# Side-chain replacements in a minibinder against a VRR-NUC domain-containing protein

The surface that the binder covers is a stretch of β-strands, bordered by loops and by one side of a helix, in which aromatic and aliphatic side chains mix with polar groups. It belongs to a VRR-NUC domain-containing protein from Bacteroidota, and the sequence used here may represent a single domain of that protein.

Target sequence: MNGFEERVINEIGNMTNIAFWTRNIERKGFRINGFVNHYPDFIIQTKSGKTILLETKGDHLDAEPKIRLGGLWAGKAGNNYRYFMVYERRTVDGAYKLEDFINIIKDI

Starting sequence of the 65-residue minibinder: MSKYEELLEALRMLSEDPRLPEAVREFMRNQLERFESSSEGDVSEDFLQLMMFTVRAAAERIRNQ

The predicted pose of the binder on its target:
């Protein structure tokens, strides 16, 4: 787990609305299937009964296929499921800066 | 036993397991109620697999205590 991933999940794990979270493992864990195979970094359950798939990218480029696939997945999944791609500082269409994500997830 | 029935049994067991924190048991109970109100054919394979992953992850935490 890299430093950005660790910071993100530590902050989430300290939120009062989170029931628990699990690190997802490539090839063993949950996979979103489509034009690519996508294993999100974390799977998070809230006390309100929602399940959140979280991918963290820091400031890396080239996340567009996963953003697109995650968005399609969430659109089919319905209200009880959310997908977020999170960058530390970059503004990317379909993804979130860390600050914005934190403000959103604490109210799920 | 179908995957759906396996999921319901696992949710029931974990919702009552005192080795899990109350928030986790509450989550499992809420999922159980949601799936029991649905017919088996209304639950997609993707969401079955996601929930099976979730119950397995919770069970693994008990085993690793």
């Amino acid at each position: 787990m890299n430093g950005f991933e660790e910071r993100v999940i530590n902050e989430i794990g300290n939120m009062t609305n989170i029931a628990f979270w699990t690190r997802n493992i490539e090839r063993k864990g949950f996979r979103i299937n489509g034009f690519v195979n996508h294993y999100p970094d974390f799977i998070i359950q809230t006390k309100s009964g929602k399940t959140i798939l979280l991918e963290t990218k820091g400031d890396h480029l080239d996340a567009e296929p996963k953003i697109r696939l995650g968005g399609l997945w969430a659109g089919k999944a319905g209200n009880n499921y959310r997908y977020f791609m999170v960058y530390e500082r970059r503004t990317v269409d379909g993804a979130y800066k860390l600050e914005d994500f934190i403000n959103i997830i604490k109210d799920i | 036993m179908s995957k759906y029935e396996e999921l319901l049994e696992a949710l029931r067991m974990l919702s009552e397991d005192p080795r899990l924190p109350e928030a986790v048991r509450e989550f499992m109970r809420n999922q159980l109620e949601r799936f029991e109100s649905s017919s088996e054919g209304d639950v997609s394979e993707d969401f079955l697999q996601l929930m099976m992953f979730t119950v397995r992850a919770a069970a693994e935490r008990i085993r690793n205590q």

All structures and outcomes described here are computed, not measured, with each effect judged at the interface of a predicted complex.

In the starting model, the binder's third helix lies across the target's strands and reaches the helix carrying target Trp73 and Ala77. Its second helix runs past target Phe20 and the loop containing target Lys47 and Gly49. Each mutant carries one replacement and is compared with the parent sequence, meaning the best design at that point.

## p.Leu50Tyr

Binder Leu50, in the third helix, nestles among target Phe30, Ile43, Thr51, Trp73 and Tyr81. Against the parent sequence, p.Leu50Tyr is predicted to make a far poorer binder. The mutant cannot be placed on the target with confidence. A rigid ring ending in a hydroxyl is probably too bulky for this largely hydrophobic pocket.

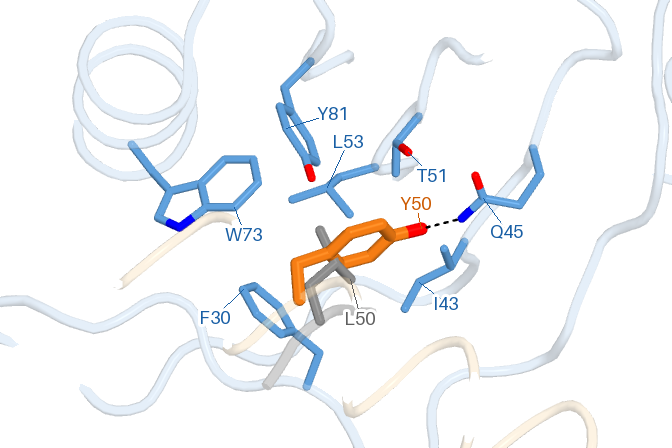
The site of p.Leu50Tyr, with the old side chain in gray, the new one in orange, and target Phe30, Ile43, Trp73 and Tyr81 among the residues in blue. Here and below, any dashes link polar atoms that lie close in one sampled model; the text follows the consensus of the predictions, so the two can differ.

## p.Leu50Trp

Tryptophan replaces the same leucine, whose neighbours include the rings of target Phe30, Trp73 and Tyr81. With p.Leu50Trp, binding is expected to fall sharply relative to the parent sequence. Again no reliable arrangement of the complex emerges, which suggests that a pocket lined with aromatic residues need not have room for another.

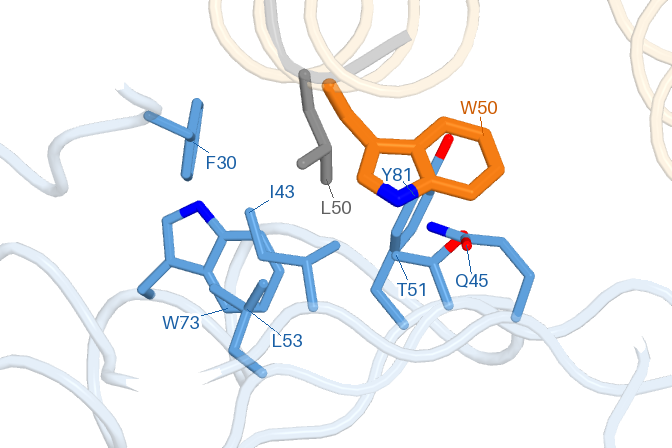
The p.Leu50Trp mutant laid onto the parent's pose, near target Phe30, Ile43, Trp73 and Tyr81.

## p.Phe47Asp

Binder Phe47, early in the third helix, rests against target Trp73, Ala77 and Tyr81. Carrying p.Phe47Asp, the binder is predicted to attach less firmly. The aspartate touches only Tyr81, to which it hydrogen-bonds. Binder Asp46 gains contacts with target Phe30 and Trp73, while binder Arg34 leaves target Asn80. The cost of holding a carboxylate against a mostly nonpolar patch may outweigh the new interactions.

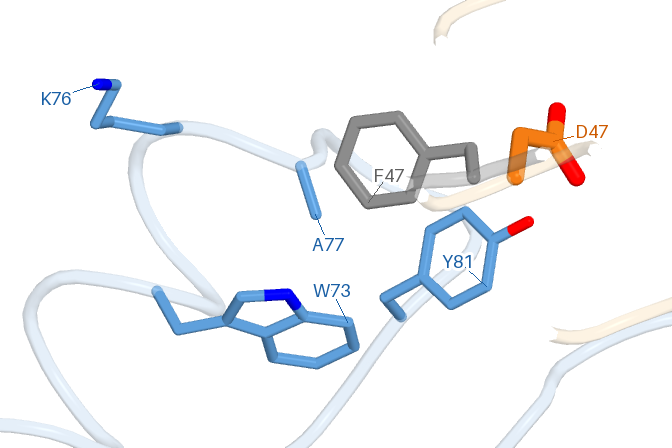
The site of p.Phe47Asp, with target Trp73, Lys76, Ala77 and Tyr81.

## p.Ala58Val

Binder Ala58, farther along the third helix, makes no consistent contact with the target. Against the parent sequence, p.Ala58Val is predicted to leave binding essentially unchanged. The valine reaches target Phe20, but binder Met28 loses that ring, and binder Phe27 and Gln31 lose target Gly49. Despite some extra packing by binder Phe53, gains and losses seem to cancel, and the alanine stays.

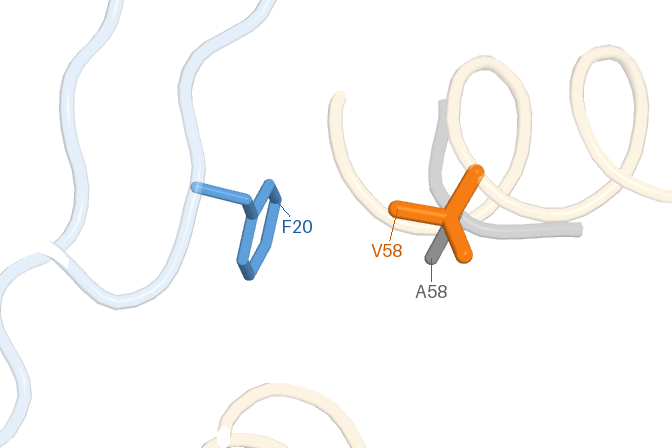
The site of p.Ala58Val, beside target Phe20.

## p.Leu50Met

Methionine, unbranched and flexible, takes the place of binder Leu50 in the pocket around target Phe30, Ile43 and Tyr81. In this mutant, binding is expected to decrease greatly. The methionine keeps most of the leucine's partners and reaches target Leu53, but loses Tyr81, while binder Phe27 and Gln31 part from target Gly49. Hydrophobicity alone appears insufficient here, perhaps because side-chain shape affects how both helices sit.

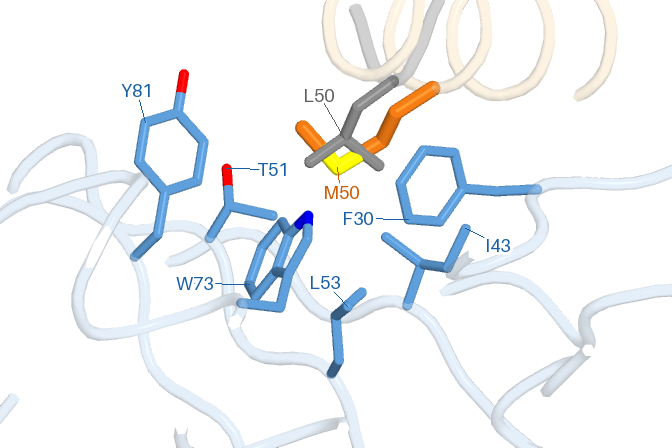
The site of p.Leu50Met, with target Phe30, Ile43, Leu53, Trp73 and Tyr81.

## p.Gln31Met

Binder Gln31, in the second helix, hydrogen-bonds to the backbone of target Gly49. With p.Gln31Met, the binder is predicted to hold the target less firmly. The methionine finds no lasting partner, and binder Phe47 loses target Trp73 and Ala77. Although similar in length to glutamine, methionine lacks the amide that presumably ties this helix to the target loop.

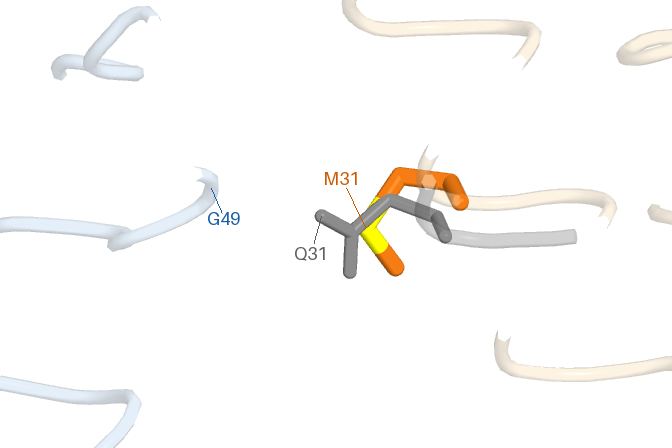
The site of p.Gln31Met, beside target Gly49.

## p.Phe35Leu

Binder Phe35, also in the second helix, only grazes target Tyr81. Compared with the parent sequence, p.Phe35Leu is predicted to give a poorer binder. The leucine has no stable target contact. Binder Asp46 gains a hydrogen bond to target Trp73, but the second helix loses contacts with target Ala19 and Gly49. The ring may therefore matter indirectly, by keeping its neighbours in position.

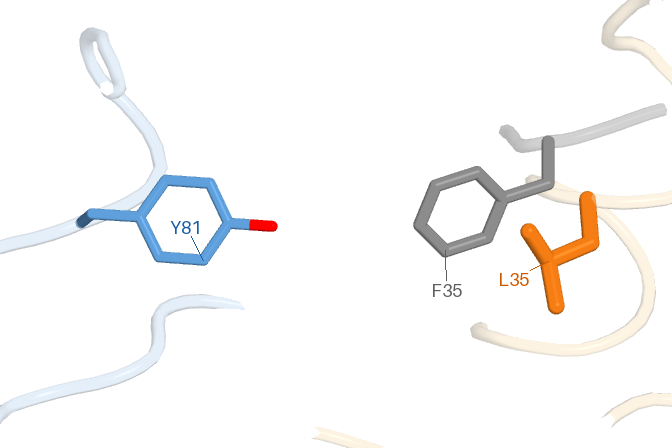
The site of p.Phe35Leu, beside target Tyr81.

## p.Phe53Gln

From the third helix, binder Phe53 spreads over target Thr22, Gly29 and Ile43. Carrying p.Phe53Gln, the binder is expected to attach far more weakly. The glutamine retains only Gly29, and second-helix contacts with target Lys47 and Gly49 also lapse. A flexible polar side chain is probably a poor substitute for a broad ring that shields this surface from water.

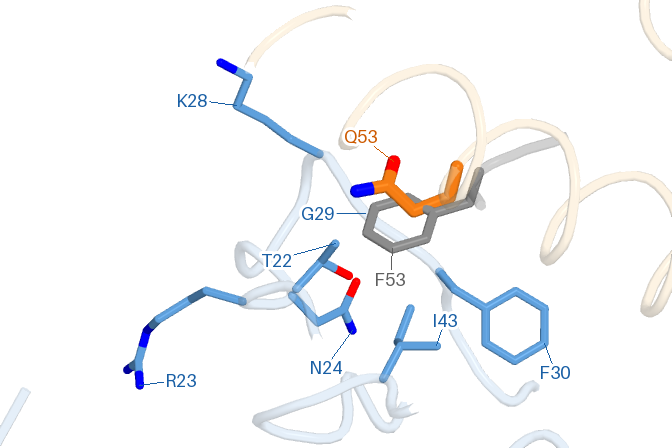
The site of p.Phe53Gln, with target Thr22, Gly29, Phe30 and Ile43.

## p.Ala23Asp

Binder Ala23, early in the second helix, sits against target Ala19 and Lys47. With aspartate here, the binder is predicted to grip much less firmly. This is despite a new salt bridge to Lys47 and continued contact with both partners, although binder Phe27 loses target Gly49. A likely explanation is that the ion pair does not repay the cost of stripping water from a charge in so close a space.

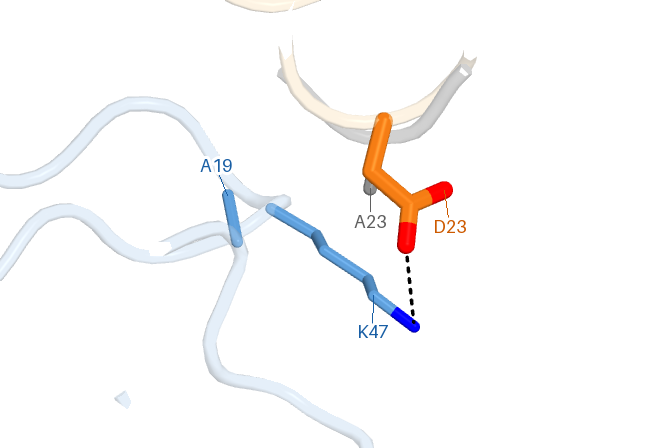
The site of p.Ala23Asp, with target Ala19 and Lys47.

## p.Val24Ala

The adjacent binder residue, Val24, leans on target Phe20. Against the parent sequence, p.Val24Ala is predicted to yield a weaker binder. Alanine still touches the ring, but binder Ala23 loses target Lys47, and binder Phe27 and Gln31 lose target Gly49. The valine's methyl groups plausibly cover more of Phe20 and help to seat the second helix.

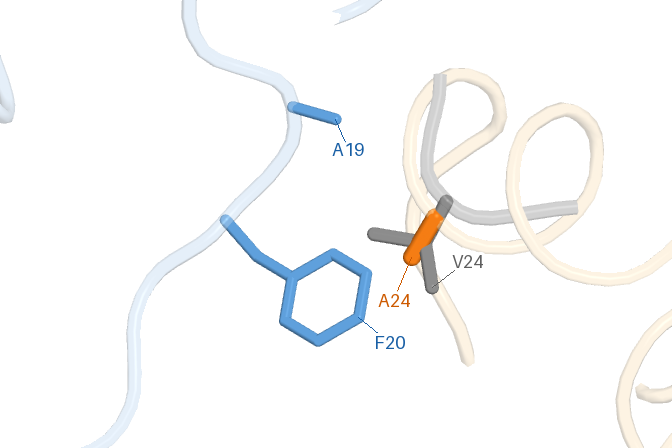
The site of p.Val24Ala, with target Ala19 and Phe20.

## p.Thr54Val

Binder Thr54, in the third helix, contacts target Phe20 and Gln45 and hydrogen-bonds to the latter. Once p.Thr54Val is introduced, binding is expected to increase relative to the parent sequence. Valine keeps both partners without the hydrogen bond, while binder Arg34 gains a hydrogen bond to target Asn80 and binder Phe53 reaches target Asn24. Exchanging a hydroxyl for a methyl preserves the branched shape and probably suits a sheltered position beside an aromatic ring. This mutant becomes the parent sequence.

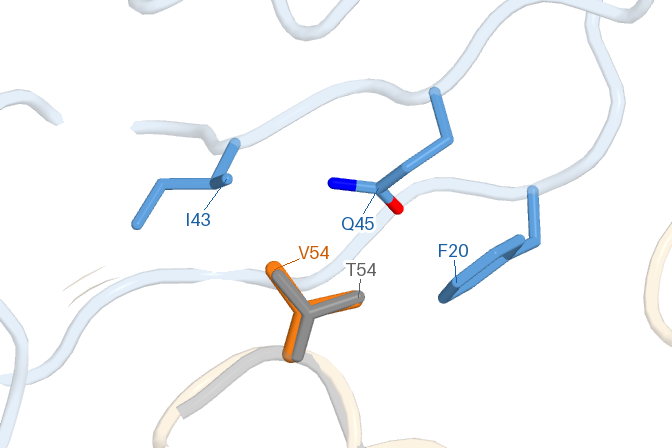
The site of p.Thr54Val, with target Phe20, Ile43 and Gln45.

## p.Leu50Ile with Val54

In the new parent, binder Leu50 touches target Phe30, Ile43, Thr51, Leu53, Trp73 and Tyr81. Carrying p.Leu50Ile, the binder is predicted to attach far less firmly. Isoleucine keeps only Phe30 and Trp73, and binder Arg34, Met51 and Phe53 also lose interactions, though binder Asp46 gains some. With its branch closer to the backbone, isoleucine apparently cannot fill the pocket as the helix sits in this parent.

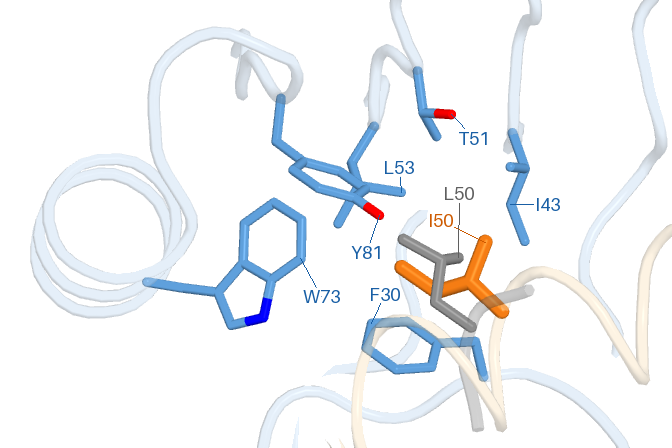
The site of p.Leu50Ile, with target Phe30, Ile43, Thr51, Leu53, Trp73 and Tyr81.

## p.Arg34Ser

Binder Arg34 extends from the second helix to lie against target Asn80 and hydrogen-bond to it. Relative to the parent sequence, p.Arg34Ser is predicted to make a poorer binder. Serine scarcely reaches Asn80, and binder Phe53 loses target Asn24 and Phe30. Binder Asn30 gains a hydrogen bond to the backbone of target Lys47, but this does not seem to replace arginine's long polar reach.

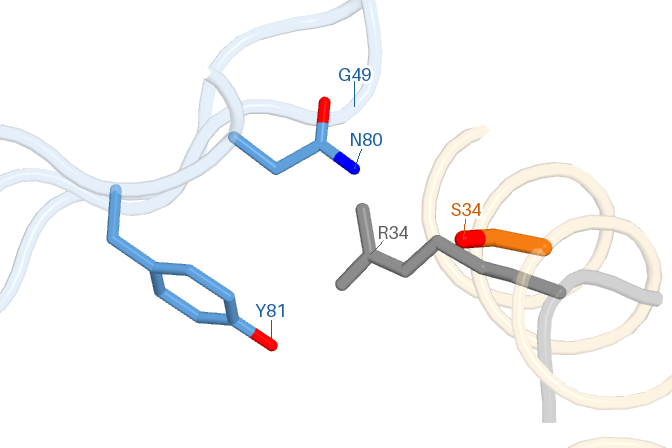
The site of p.Arg34Ser, with target Gly49, Asn80 and Tyr81.

## p.Gln31Met with Val54

In this parent, binder Gln31 still hydrogen-bonds to the backbone of target Gly49. When methionine replaces it, binding is expected to drop steeply. The model no longer settles on a trustworthy placement, so individual contacts cannot be interpreted. The direction agrees with the earlier p.Gln31Met mutant and supports a role for the amide.

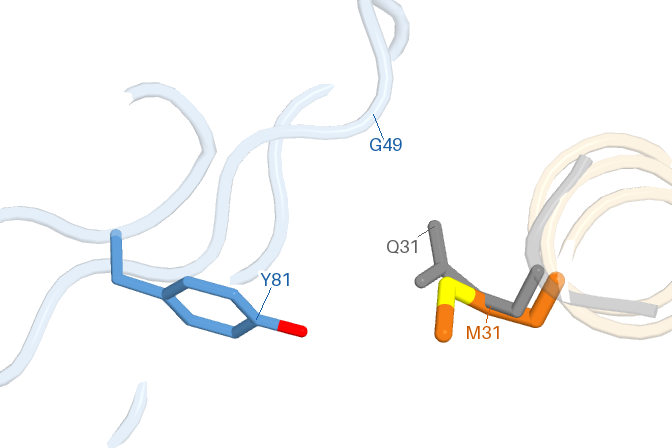
The site of p.Gln31Met, with target Gly49 and Tyr81.

## p.Leu50Tyr with Val54

Tyrosine is now tried in the Val54 parent, where binder Leu50 occupies the pocket that includes target Ile43, Leu53 and Trp73. With p.Leu50Tyr, the binder is predicted to attach much more loosely. Its position on the target is once more uncertain, consistent with a ring that is too large in either background.

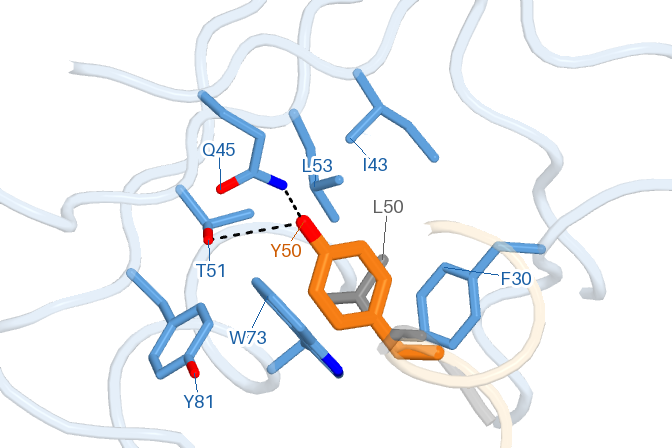
The site of p.Leu50Tyr, with target Phe30, Ile43, Leu53, Trp73 and Tyr81.

## p.Phe47Ala

In the current parent, binder Phe47 rests on target Tyr81 alone. Against that sequence, p.Phe47Ala is predicted to produce a better binder. Alanine maintains the Tyr81 contact and binder Asp46 settles against target Trp73, although binder Ala23, Arg34 and Met51 each give up an interaction. These contacts do not fully explain the gain. Removing the ring may let the helix seat more comfortably, without the charge that aspartate brought. The parent sequence now carries Ala47 and Val54.

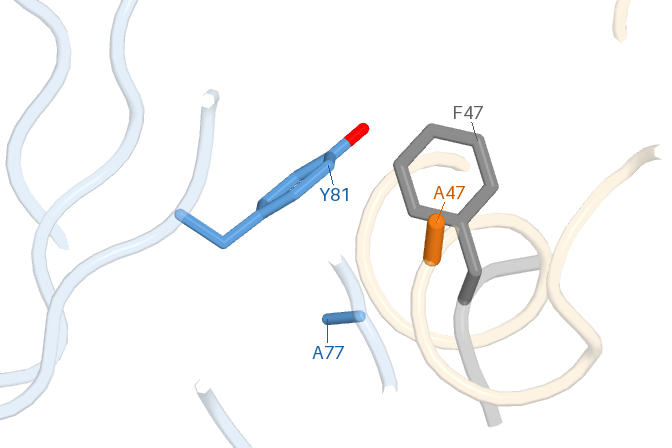
The site of p.Phe47Ala, with target Ala77 and Tyr81.

## p.Leu50Ile with Ala47 and Val54

Binder Leu50 continues to contact target Phe30, Ile43, Thr51, Leu53, Trp73 and Tyr81. With p.Leu50Ile in this background, binding is expected to increase. Isoleucine loses Thr51 and Leu53, but this time holds Ile43 and Tyr81 as well as Phe30 and Trp73.

The two parents given isoleucine differ only at binder position 47, about one helical turn away, so the reversal traces to that residue. Alanine there plausibly frees the helix to present isoleucine at an angle that phenylalanine prevents. Ile50 joins the parent sequence.

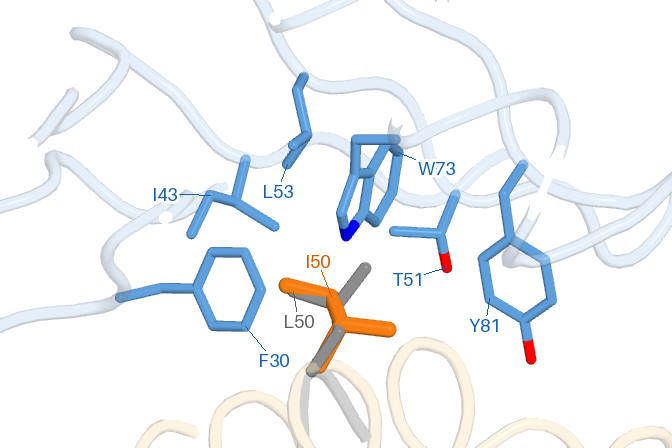
The site of p.Leu50Ile, among target Phe30, Ile43, Trp73 and Tyr81.

## p.Ser44Gln

Binder Ser44, in the loop before the third helix, hydrogen-bonds to the backbone of target Lys76 and touches target Ala77. Carrying p.Ser44Gln, the binder is predicted to attach less firmly. Glutamine merely brushes both residues. Binder Asp46 trades its contact with Ala77 for a salt bridge to Lys76, and binder Met51 loses target Tyr81. The short serine probably permits a closer approach to the target helix.

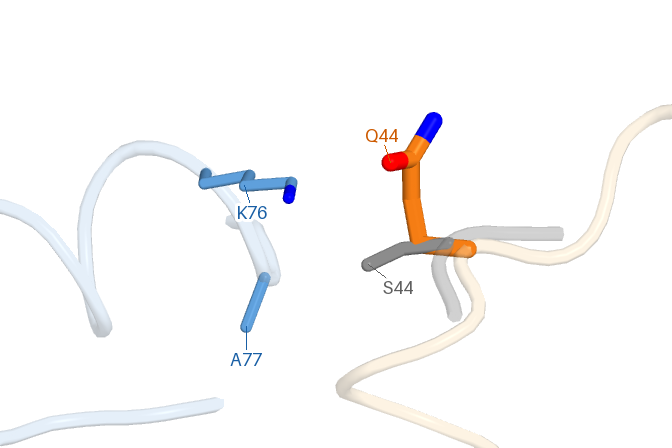
The site of p.Ser44Gln, with target Lys76 and Ala77.

## p.Asn30Ile

Binder Asn30, in the second helix, makes only glancing contact with target Gly49. Against the parent sequence, p.Asn30Ile is predicted to leave binding about level. Isoleucine lies against Gly49, as does binder Arg34, which also gains hydrogen bonds to target Asn80 and the backbone of target Ser48. Why these additions bring no clear benefit is not evident from the contacts, and the asparagine is retained.

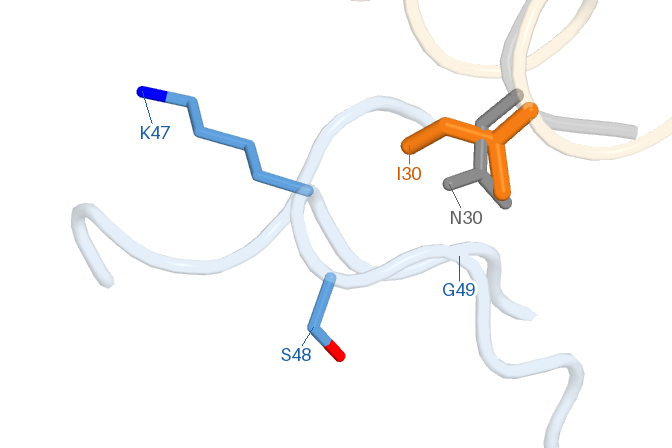
The site of p.Asn30Ile, with target Lys47, Ser48 and Gly49.

## The resulting design

The best design combines p.Phe47Ala, p.Leu50Ile and p.Thr54Val. It is predicted to bind far better than the starting sequence, and its interface is modelled with confidence.

Final sequence: MSKYEELLEALRMLSEDPRLPEAVREFMRNQLERFESSSEGDVSEDALQIMMFVVRAAAERIRNQ

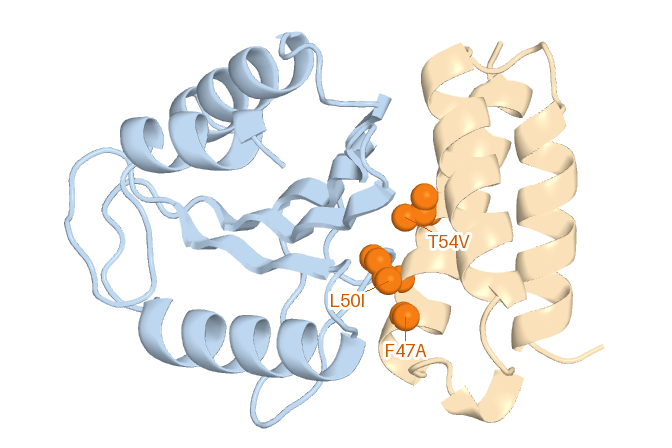
The whole final complex, with the target in pale blue, the binder in pale orange and the side chains that differ from the start as orange spheres.

## What the target asks of a binder

The predictions favor a closely fitted nonpolar face on the binder's third helix. Position 50 needs a branched aliphatic side chain for the pocket formed by target Phe30, Ile43, Trp73 and Tyr81. Leucine is preferred to isoleucine when binder position 47 is phenylalanine, but the best pairing is Ala47 with Ile50, so these positions should be chosen together. Binder Phe53 supplies a ring over target Thr22, Gly29 and Ile43, and valine outperforms threonine at binder position 54, beside target Phe20.

Around this core, the models favor a small, uncharged residue at binder position 23, valine's bulk at 24 and phenylalanine at 35. They also favor polar side chains of suitable reach: binder Gln31 and Arg34 toward the backbone of target Gly49, Arg34 also toward target Asn80, and binder Ser44 toward the backbone of target Lys76.

In the backgrounds tested, the predictions argue against tyrosine, tryptophan or methionine at binder position 50, aspartate at 23 or 47, methionine at 31, and glutamine at 44 or 53. A new salt bridge or hydrogen bond does not by itself improve predicted binding on this surface, where the fit of each side chain with its neighbours appears to count for more.